User: A phenylalanine on a helix of this Actinomycetes YybH family protein faces a nanobody's binding loops. These are the starting sequences.

Target: MSGVTDPATLPGVFADAFNSGDPAAVERLFEPGAVFVTEPGHLVSGAGRRQATGDFLRLGVPIAITLRHSYVSDDIALLIGDFVIAGTGPGGDPVHIEGTATDVARRGADGCWRYVIDNPPGTDR

Nanobody: QVQLVESGGGLVQAGGSLRLSCAASGFTFDVWRMEWYRQAPGKEREGERVASISGHGTRYADSVKGRFTISRDNAKNTVYLQMNSLKPEDTAVYYCNVGPPFGSKRRYPYWGQGTQVTVSA

Structure prediction before any mutation:
Amino acid sequence: MSGVTDPATLPGVFADAFNSGDPAAVERLFEPGAVFVTEPGHLVSGAGRRQATGDFLRLGVPIAITLRHSYVSDDIALLIGDFVIAGTGPGGDPVHIEGTATDVARRGADGCWRYVIDNPPGTDR
Amino acid sequence: QVQLVESGGGLVQAGGSLRLSCAASGFTFDVWRMEWYRQAPGKEREGERVASISGHGTRYADSVKGRFTISRDNAKNTVYLQMNSLKPEDTAVYYCNVGPPFGSKRRYPYWGQGTQVTVSA
């Protein structure tokens, strides 16, 4: 599988990986040291980040992402996207999580872009 | 599969105290914010959020501030709500939930049966 060479496509590739339910496919889109903002002012990394991602994947509910803006400077991209995780979760209860993420990606030495900051809270207080 | 099981409710006289417990499983308990909600008679399930606890501290609804205390025990995957100085207005079914992680007011979809708290005058 080829890596992501256009950072504007990264949110779509992430959504496909997320919707496949495959944790390894999702993890490949992140730098090993990437952080995930779980709420305004709080982040997790390493095993905590992977665990948080796994909790969302276990919902079994699809994500849709609409890229609003992509700002690229050299090997750094700021990706602003609207996301919705919505559907029927395990046990039949409805799931609806939405927001506007402000994520950061970086181009590696291999030419591939990966997330370094996953910030679904965006500008929430 | 996520499970949230509330317990500790009952009938109590005004001015009394109760401690509610919420046993959680099926998710990474210590990573996420936990919340207590209450549904008063005749109100919708998503009623009033009364307390929340996260790595950044606790928050309380004005109606319970100073009387209720939320706490958690990560080793037992359990959230508690200590309710003191209870009033008849506190009568409700109490639910715990995993708080929305970001950007949304929606919770994780799992609702247990809740635990009834009835405060008599």
């Amino acid at each position: 599988m080829s890596g992501v060479t256009d950072p504007a496509t990264l949110p779509g590739v992430f959504a496909d990986a997320f919707n496949s339910g495959d944790p390894a496919a999702v993890e490949r889109l992140f730098e090993p040291g990437a952080v995930f903002v779980t709420e305004p002012g709080h982040l997790v990394s390493g095993a905590g980040r992977r665990q948080a991602t796994g909790d969302f994947l276990r919902l079994g509910v699809p994500i849709a992402i609409t890229l609003r803006h992509s700002y690229v400077s050299d090997d750094i991209a700021l990706l602003i996207g609207d996301f919705v995780i919505a559907g029927t979760g395990p046990g039949g209860d409805p799931v609806h999580i939405e927001g506007t993420a402000t994520d950061v990606a970086r181009r590696g030495a291999d030419g591939c872009w990966r997330y370094v900051i996953d910030n679904p809270p965006g500008t929430d207080r | 599969q996520v499970q949230l099981v509330e317990s500790g409710g009952g009938l109590v006289q005004a001015g009394g105290s109760l401690r509610l417990s919420c046993a959680a499983s099926g998710f990474t308990f210590d990573v996420w914010r936990m919340e207590w909600y209450r549904q008063a008679p005749g109100k919708e399930r998503e009623g009033e959020r009364v307390a929340s606890i996260s790595g950044h501290g606790t928050r309380y609804a004005d109606s319970v501030k100073g009387r209720f205390t939320i706490s958690r025990d990560n080793a037992k995957n359990t959230v508690y709500l200590q309710m003191n100085s209870l009033k008849p207005e506190d009568t409700a079914v109490y639910y715990c939930n995993v708080g929305p992680p970001f950007g949304s007011k929606r919770r994780y979809p799992y609702w247990g049966q809740g635990t009834q708290v009835t405060v008599s005058a």

What surrounds that residue?

Advisor: Target F56 lies among helix residues Q51, A52 and D55, near strands carrying T38, E39, H96 and I97. Numbering is sequential along each chain, not an antibody scheme. Every structure and outcome here is computed, not measured. Each round edits the incumbent, the best binder design so far.

User: The first edit is Y to N at position 110, in CDR3, where tyrosine rests on target P90. Where does the variant stand?

Advisor: Behind the incumbent in predicted binding. No reliable pose emerges; the ring may help steady this arrangement.

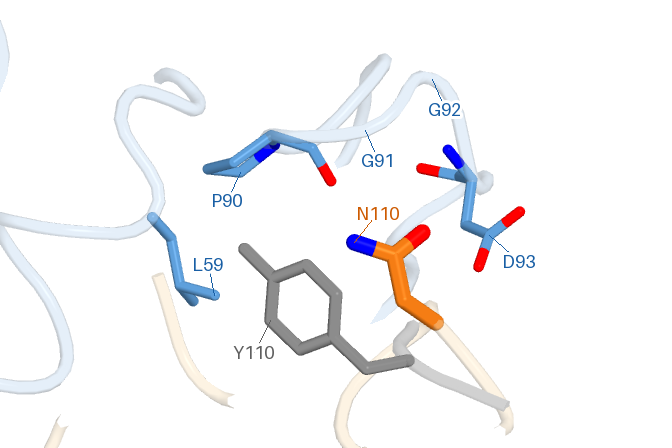
Y to N at position 110, overlaid on the earlier pose near target P90 and D93, with the old side chain gray, the new orange and target residues blue. The close-ups each come from a single predicted structure, whose polar contacts are dashed; the text goes by what most predictions agree on, which may be fewer bonds.

User: V to D at position 31, in CDR1, replaces a valine grazing target T38 and A52. Gain or loss?

Advisor: Seemingly a loss in predicted binding, with the pose uncertain. A charge may be unwelcome beside the methyl of target A52.

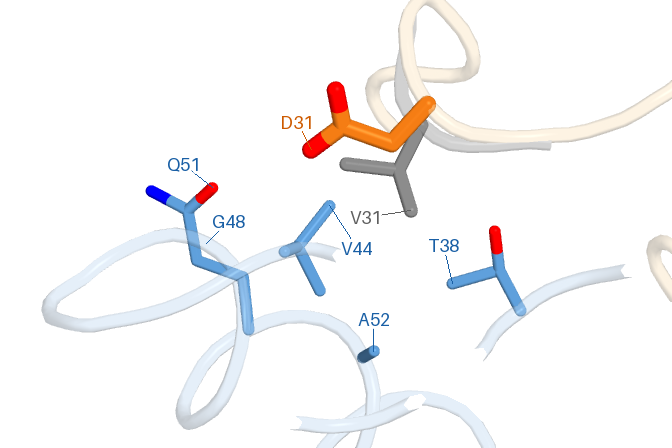
V to D at position 31, overlaid on the earlier pose near target T38 and A52.

User: P to L at position 100 replaces a CDR3 proline with no lasting target contact. How does affinity change?

Advisor: It probably rises, by prediction, so this becomes the incumbent. The pose shifts, leucine meets target F56, and binder P101 gains target T38, P120 and P121. Added nonpolar contact or a freer backbone could explain it.

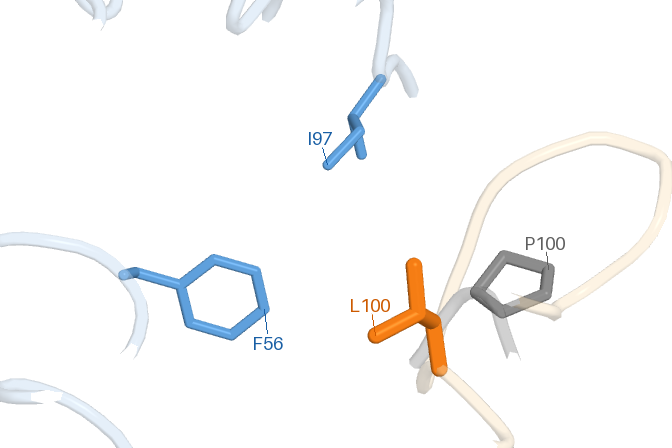
P to L at position 100, with target F56 and I97.

User: Binder F102 touches target F56, F83, I97 and P120. True or false: F to L at position 102 weakens binding.

Advisor: False; predicted binding barely shifts, and the incumbent stays. Leucine trades target P120 for I85 and keeps the rest, suggesting this hydrophobic patch needs no aromatic ring.

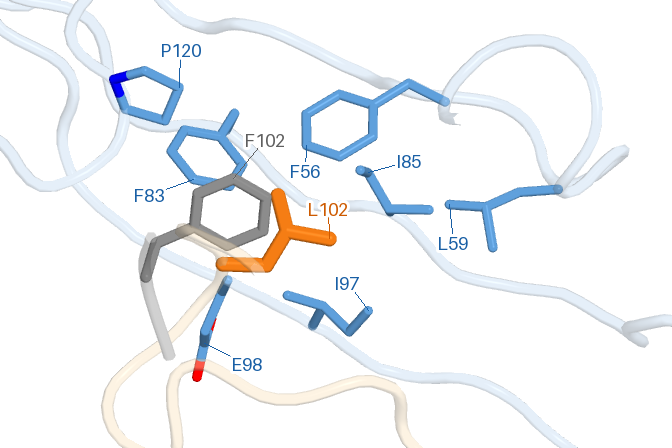
F to L at position 102, with target F56, F83, I85 and I97.

User: Where does F to D at position 102, facing that same patch, leave the design?

Advisor: Behind the incumbent, as predicted, and without a dependable pose. Burying a carboxylate among nonpolar side chains is probably costly.

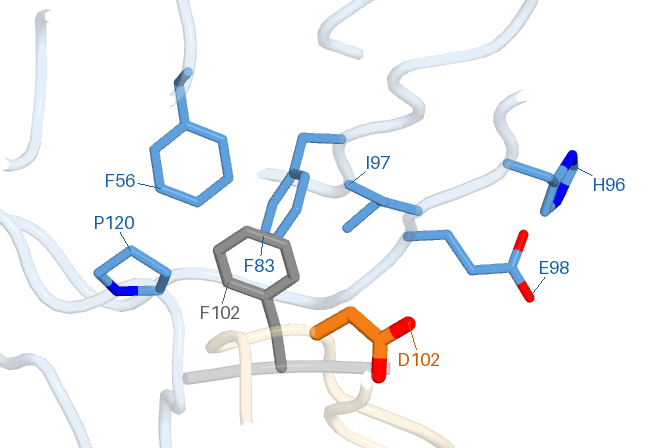
F to D at position 102, with target F56, F83 and I97.

User: Binder V31 now sits against target A52. Is V to A at position 31 a gain or a loss?

Advisor: A large predicted loss, and the pose is unresolved. Together with the aspartate result, this suggests the spot needs some nonpolar bulk.

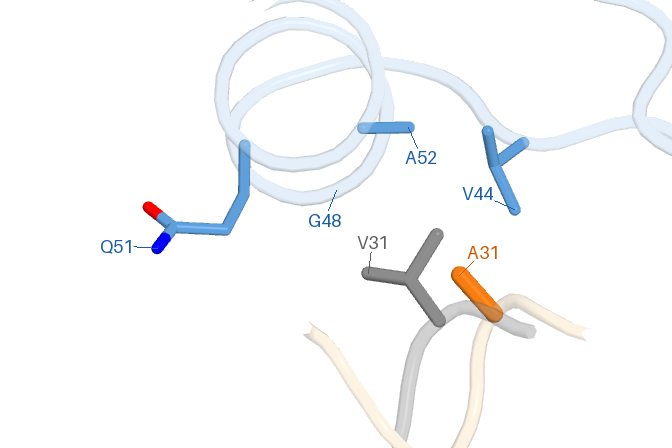
V to A at position 31, with target Q51 and A52.

User: Binder R106 leans on target P40. What does R to F at position 106 do to affinity?

Advisor: Probably lowers it, the predictions say. The ring reaches target I97, but binder G103 and Y110 lose hydrogen bonds to the backbone of target E98 and P94, which may outweigh the new packing.

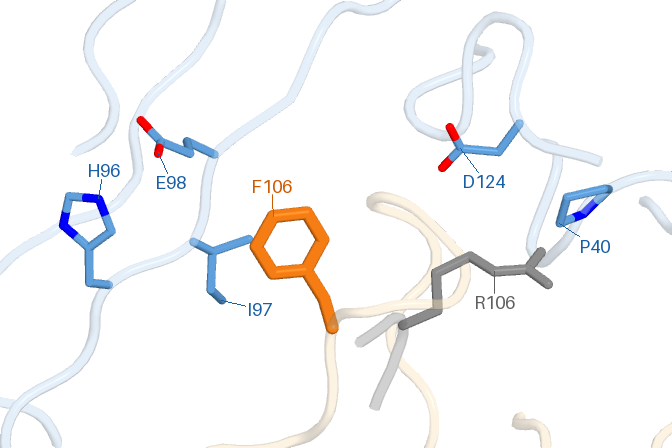
R to F at position 106, with target P40, I97 and E98.

User: Next come F to W at position 102, R to M at position 106 and Y to I at position 110. The old residues touch the target's hydrophobic patch, P40, and D93 and P94, respectively. True or false: binding weakens.

Advisor: False; computed binding is about level, so nothing carries forward. Binder W102 occupies the patch, M106 keeps target P40, and I110 retains only target D93. Individual effects could cancel.

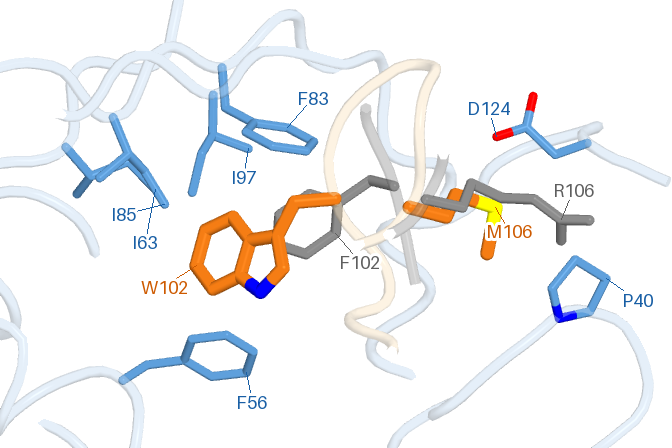
F to W at position 102 and R to M at position 106, with target P40, F56 and I97.

User: Consider F to N at position 27, L to F at position 100 and P to V at position 101. Binder F27 brushes target D55, L100 touches target F56, and P101 contacts target F36, T38, P120 and P121. Where does this stand?

Advisor: Far behind the incumbent in the predictions, with no trustworthy pose. This round cannot separate the edits.

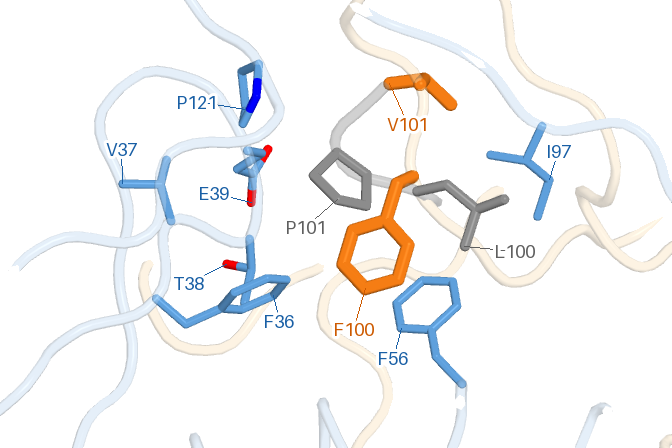
P to V at position 101 and L to F at position 100, overlaid on the earlier pose near target F36, T38 and F56.

User: And F to N at position 27 alone, replacing that light touch on target D55: gain or loss?

Advisor: A large predicted loss, again with an uncertain pose, so this edit could account for the previous result. So slight a contact explains little; the ring may support CDR1's shape.

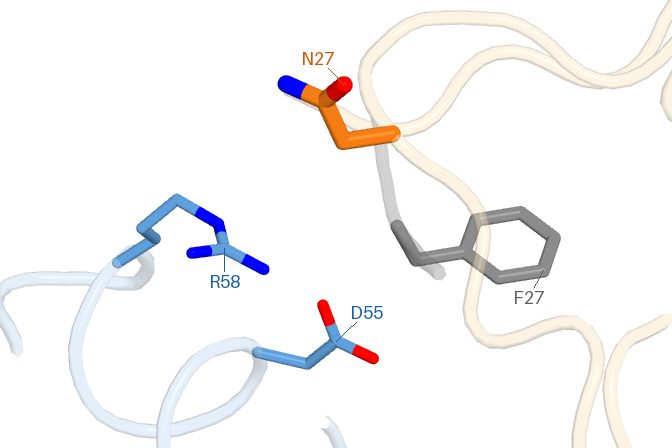
F to N at position 27, overlaid on the earlier pose near target D55 and R58.

User: Binder T28 touches target Q51 and hydrogen-bonds to target D55 through both backbone and side chain. How does T to E at position 28 affect affinity?

Advisor: It is predicted to fall. Glutamate contacts both residues but keeps only the backbone bond. Replacing a hydroxyl donor with an acid beside aspartate is the likely cost.

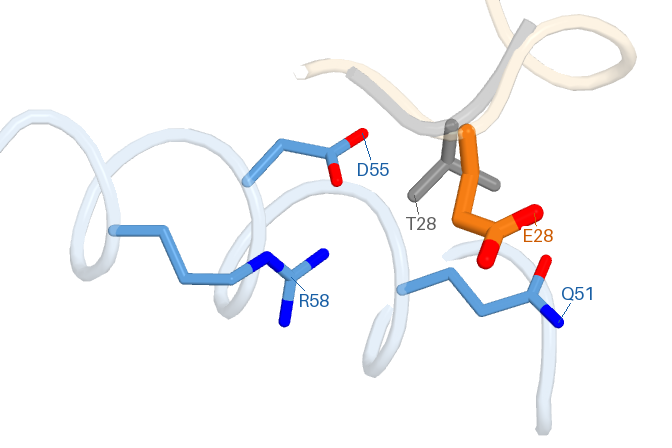
T to E at position 28, with target Q51 and D55.

User: Binder Y110 now touches target D93 and P94, bonding to the latter's backbone. True or false: Y to N at position 110 weakens this incumbent.

Advisor: False; modelled binding strengthens, and the edit is kept. Asparagine preserves the hydrogen bond, while binder L100 gains target I97. The opposite result in the first round suggests that the shifted pose changes what this position needs.

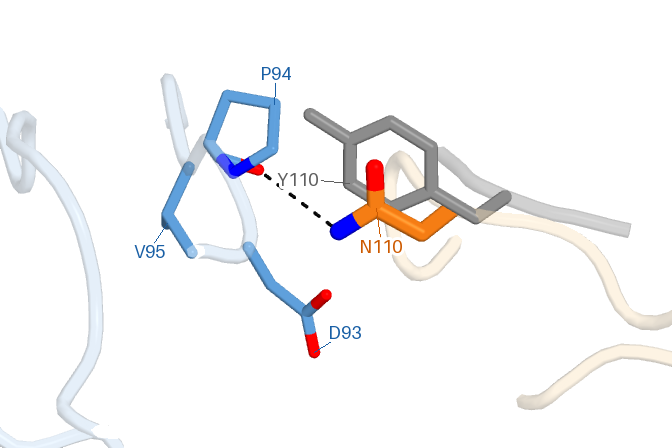
Y to N at position 110, with target D93, P94 and V95.

User: Now take L to Q at position 100, G to R at position 103 and S to N at position 104. Binder L100 touches target F56 and I97, G103 bonds backbone to backbone with target E98, and S104 has no stable contact. Where does the variant stand?

Advisor: Ahead in predicted binding, making it the incumbent. The pose shifts: binder Q100 and R103 only skim the target, while N104 touches target V95 and hydrogen-bonds to the backbone of P94 and H96. Binder F102 leaves target F83 and P120. The new bonds may help, but no edit is isolated.

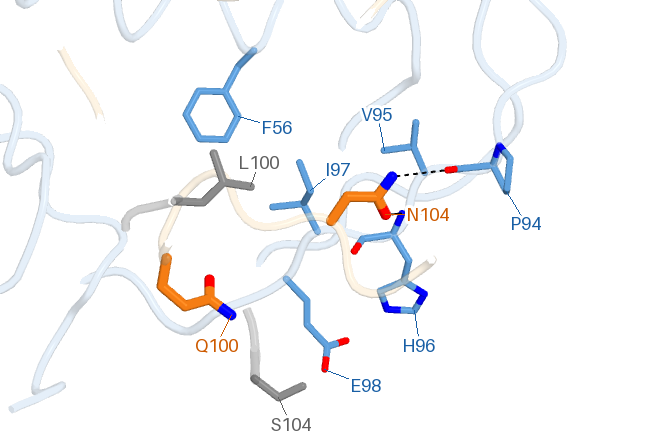
L to Q at position 100 and S to N at position 104, with target F56, P94 and H96.

User: Then there are P to L at position 101, F to A at position 102 and R to V at position 106. Binder P101 touches target F36, T38, F56, P120 and P121; F102 touches target D55, F56 and L59; R106 touches target P94 and H96. Gain or loss?

Advisor: A large loss, as modelled. The pose shifts, binder L101 takes over the ring's helix contacts, and A102 and V106 hold nothing steadily. Reduced packing is a plausible shared cause.

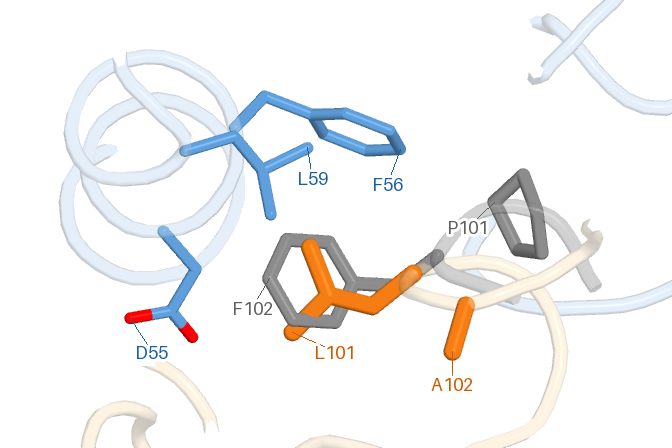
P to L at position 101 and F to A at position 102, with the old binder overlaid on the new pose near target D55, F56 and L59.

User: Binder T28 still holds target Q51 and D55. How does T to M at position 28 change affinity?

Advisor: Probably lowers it, by prediction. The binder docks differently, with methionine on target R58 and P90. Like glutamate, it lacks a hydroxyl for target D55, which may explain both results.

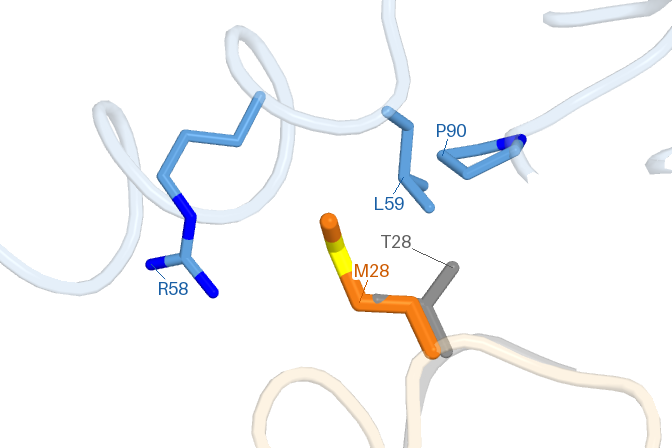
T to M at position 28, with the old binder overlaid on the new pose near target R58 and P90.

User: Binder V31 touches target A52, S54 in CDR2 hydrogen-bonds to target E39, and N104 bonds to target P94 and H96. True or false: V to L at position 31, S to T at position 54 and N to V at position 104 together weaken binding.

Advisor: True; predicted binding is far weaker, with no convincing pose. Valine cannot make asparagine's side-chain bonds, and the larger residues may crowd their sites, but the cause is unresolved.

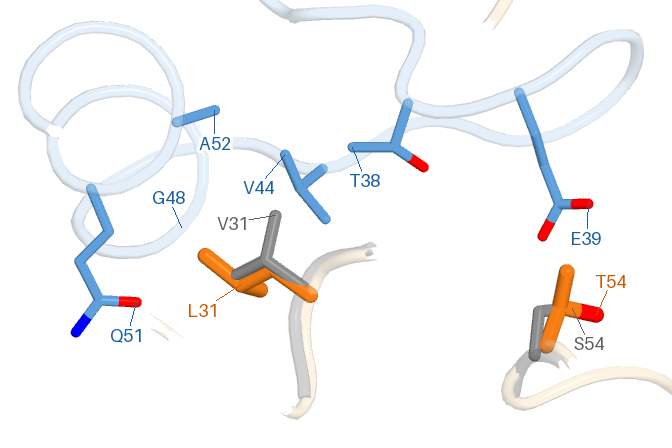
V to L at position 31 and S to T at position 54, overlaid on the earlier pose near target E39 and A52.

User: What about T to S at position 28, S to D at position 54 and N to D at position 110? Binder T28 holds target Q51 and D55, S54 bonds to target E39, and N110 now has no persistent contact.

Advisor: The variant is predicted to trail the incumbent badly. Binder S28 keeps both bonds to target D55 but loses Q51, D110 stays unengaged, and D54 sits against target E39. Repulsion between those acids is a likely contributor, though not isolated.

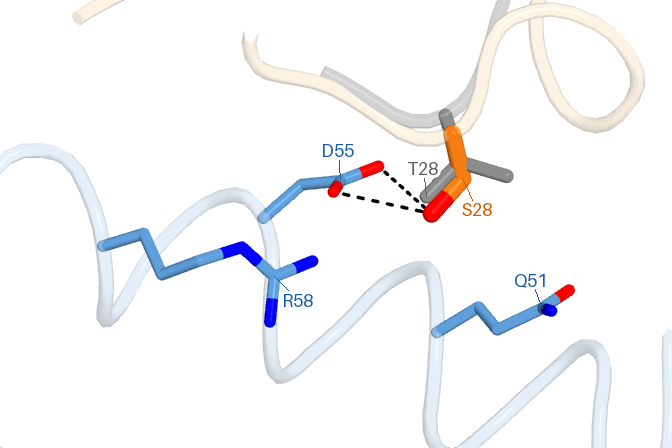
T to S at position 28, with target Q51 and D55.

User: Is S to W at position 54, replacing that partner of target E39, a gain or a loss?

Advisor: A large predicted loss. The binder adopts another pose, with tryptophan on target T38 and F56. The original spot seems to suit a small hydrogen-bond donor.

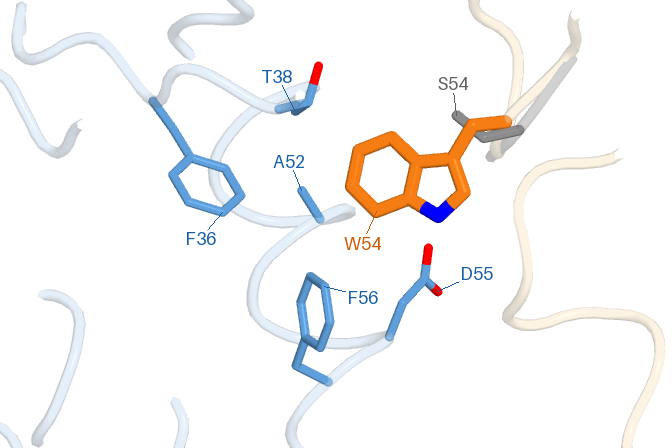
S to W at position 54, with the old binder overlaid on the new pose near target T38 and F56.

User: Which design comes out best?

Advisor: The incumbent from round thirteen, predicted to bind far better than the start, with a confidently modelled interface. It carries Q100, R103, N104 and N110.

Final sequence: QVQLVESGGGLVQAGGSLRLSCAASGFTFDVWRMEWYRQAPGKEREGERVASISGHGTRYADSVKGRFTISRDNAKNTVYLQMNSLKPEDTAVYYCNVGQPFRNKRRYPNWGQGTQVTVSA

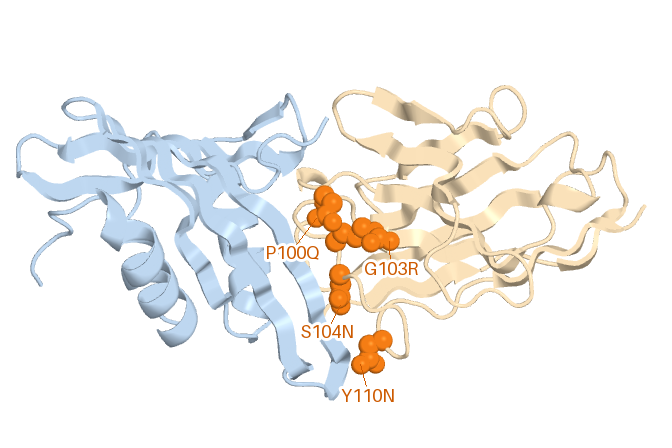
The final complex, with the target pale blue, the binder pale orange and side chains differing from the start as orange spheres.

User: What does this target want from a binder?

Advisor: The predictions favor nonpolar cover around target F56 from binder W32, P101 and F102, with V31 against target A52 and F27 retained. Around that, they favor small hydroxyl residues at binder positions 28 and 54 for target D55 and E39. Binder N104 and K105 bond to the backbone around target H96, while binder R33 and K105 form salt bridges with target E39 and E98; W32, R33 and K105 are never varied here.

The predictions disfavor acids at binder positions 28, 31, 102 and probably 54, long or bulky replacements for the hydroxyl residues, and shrinking V31. Preferences at position 110 appear to depend on the pose.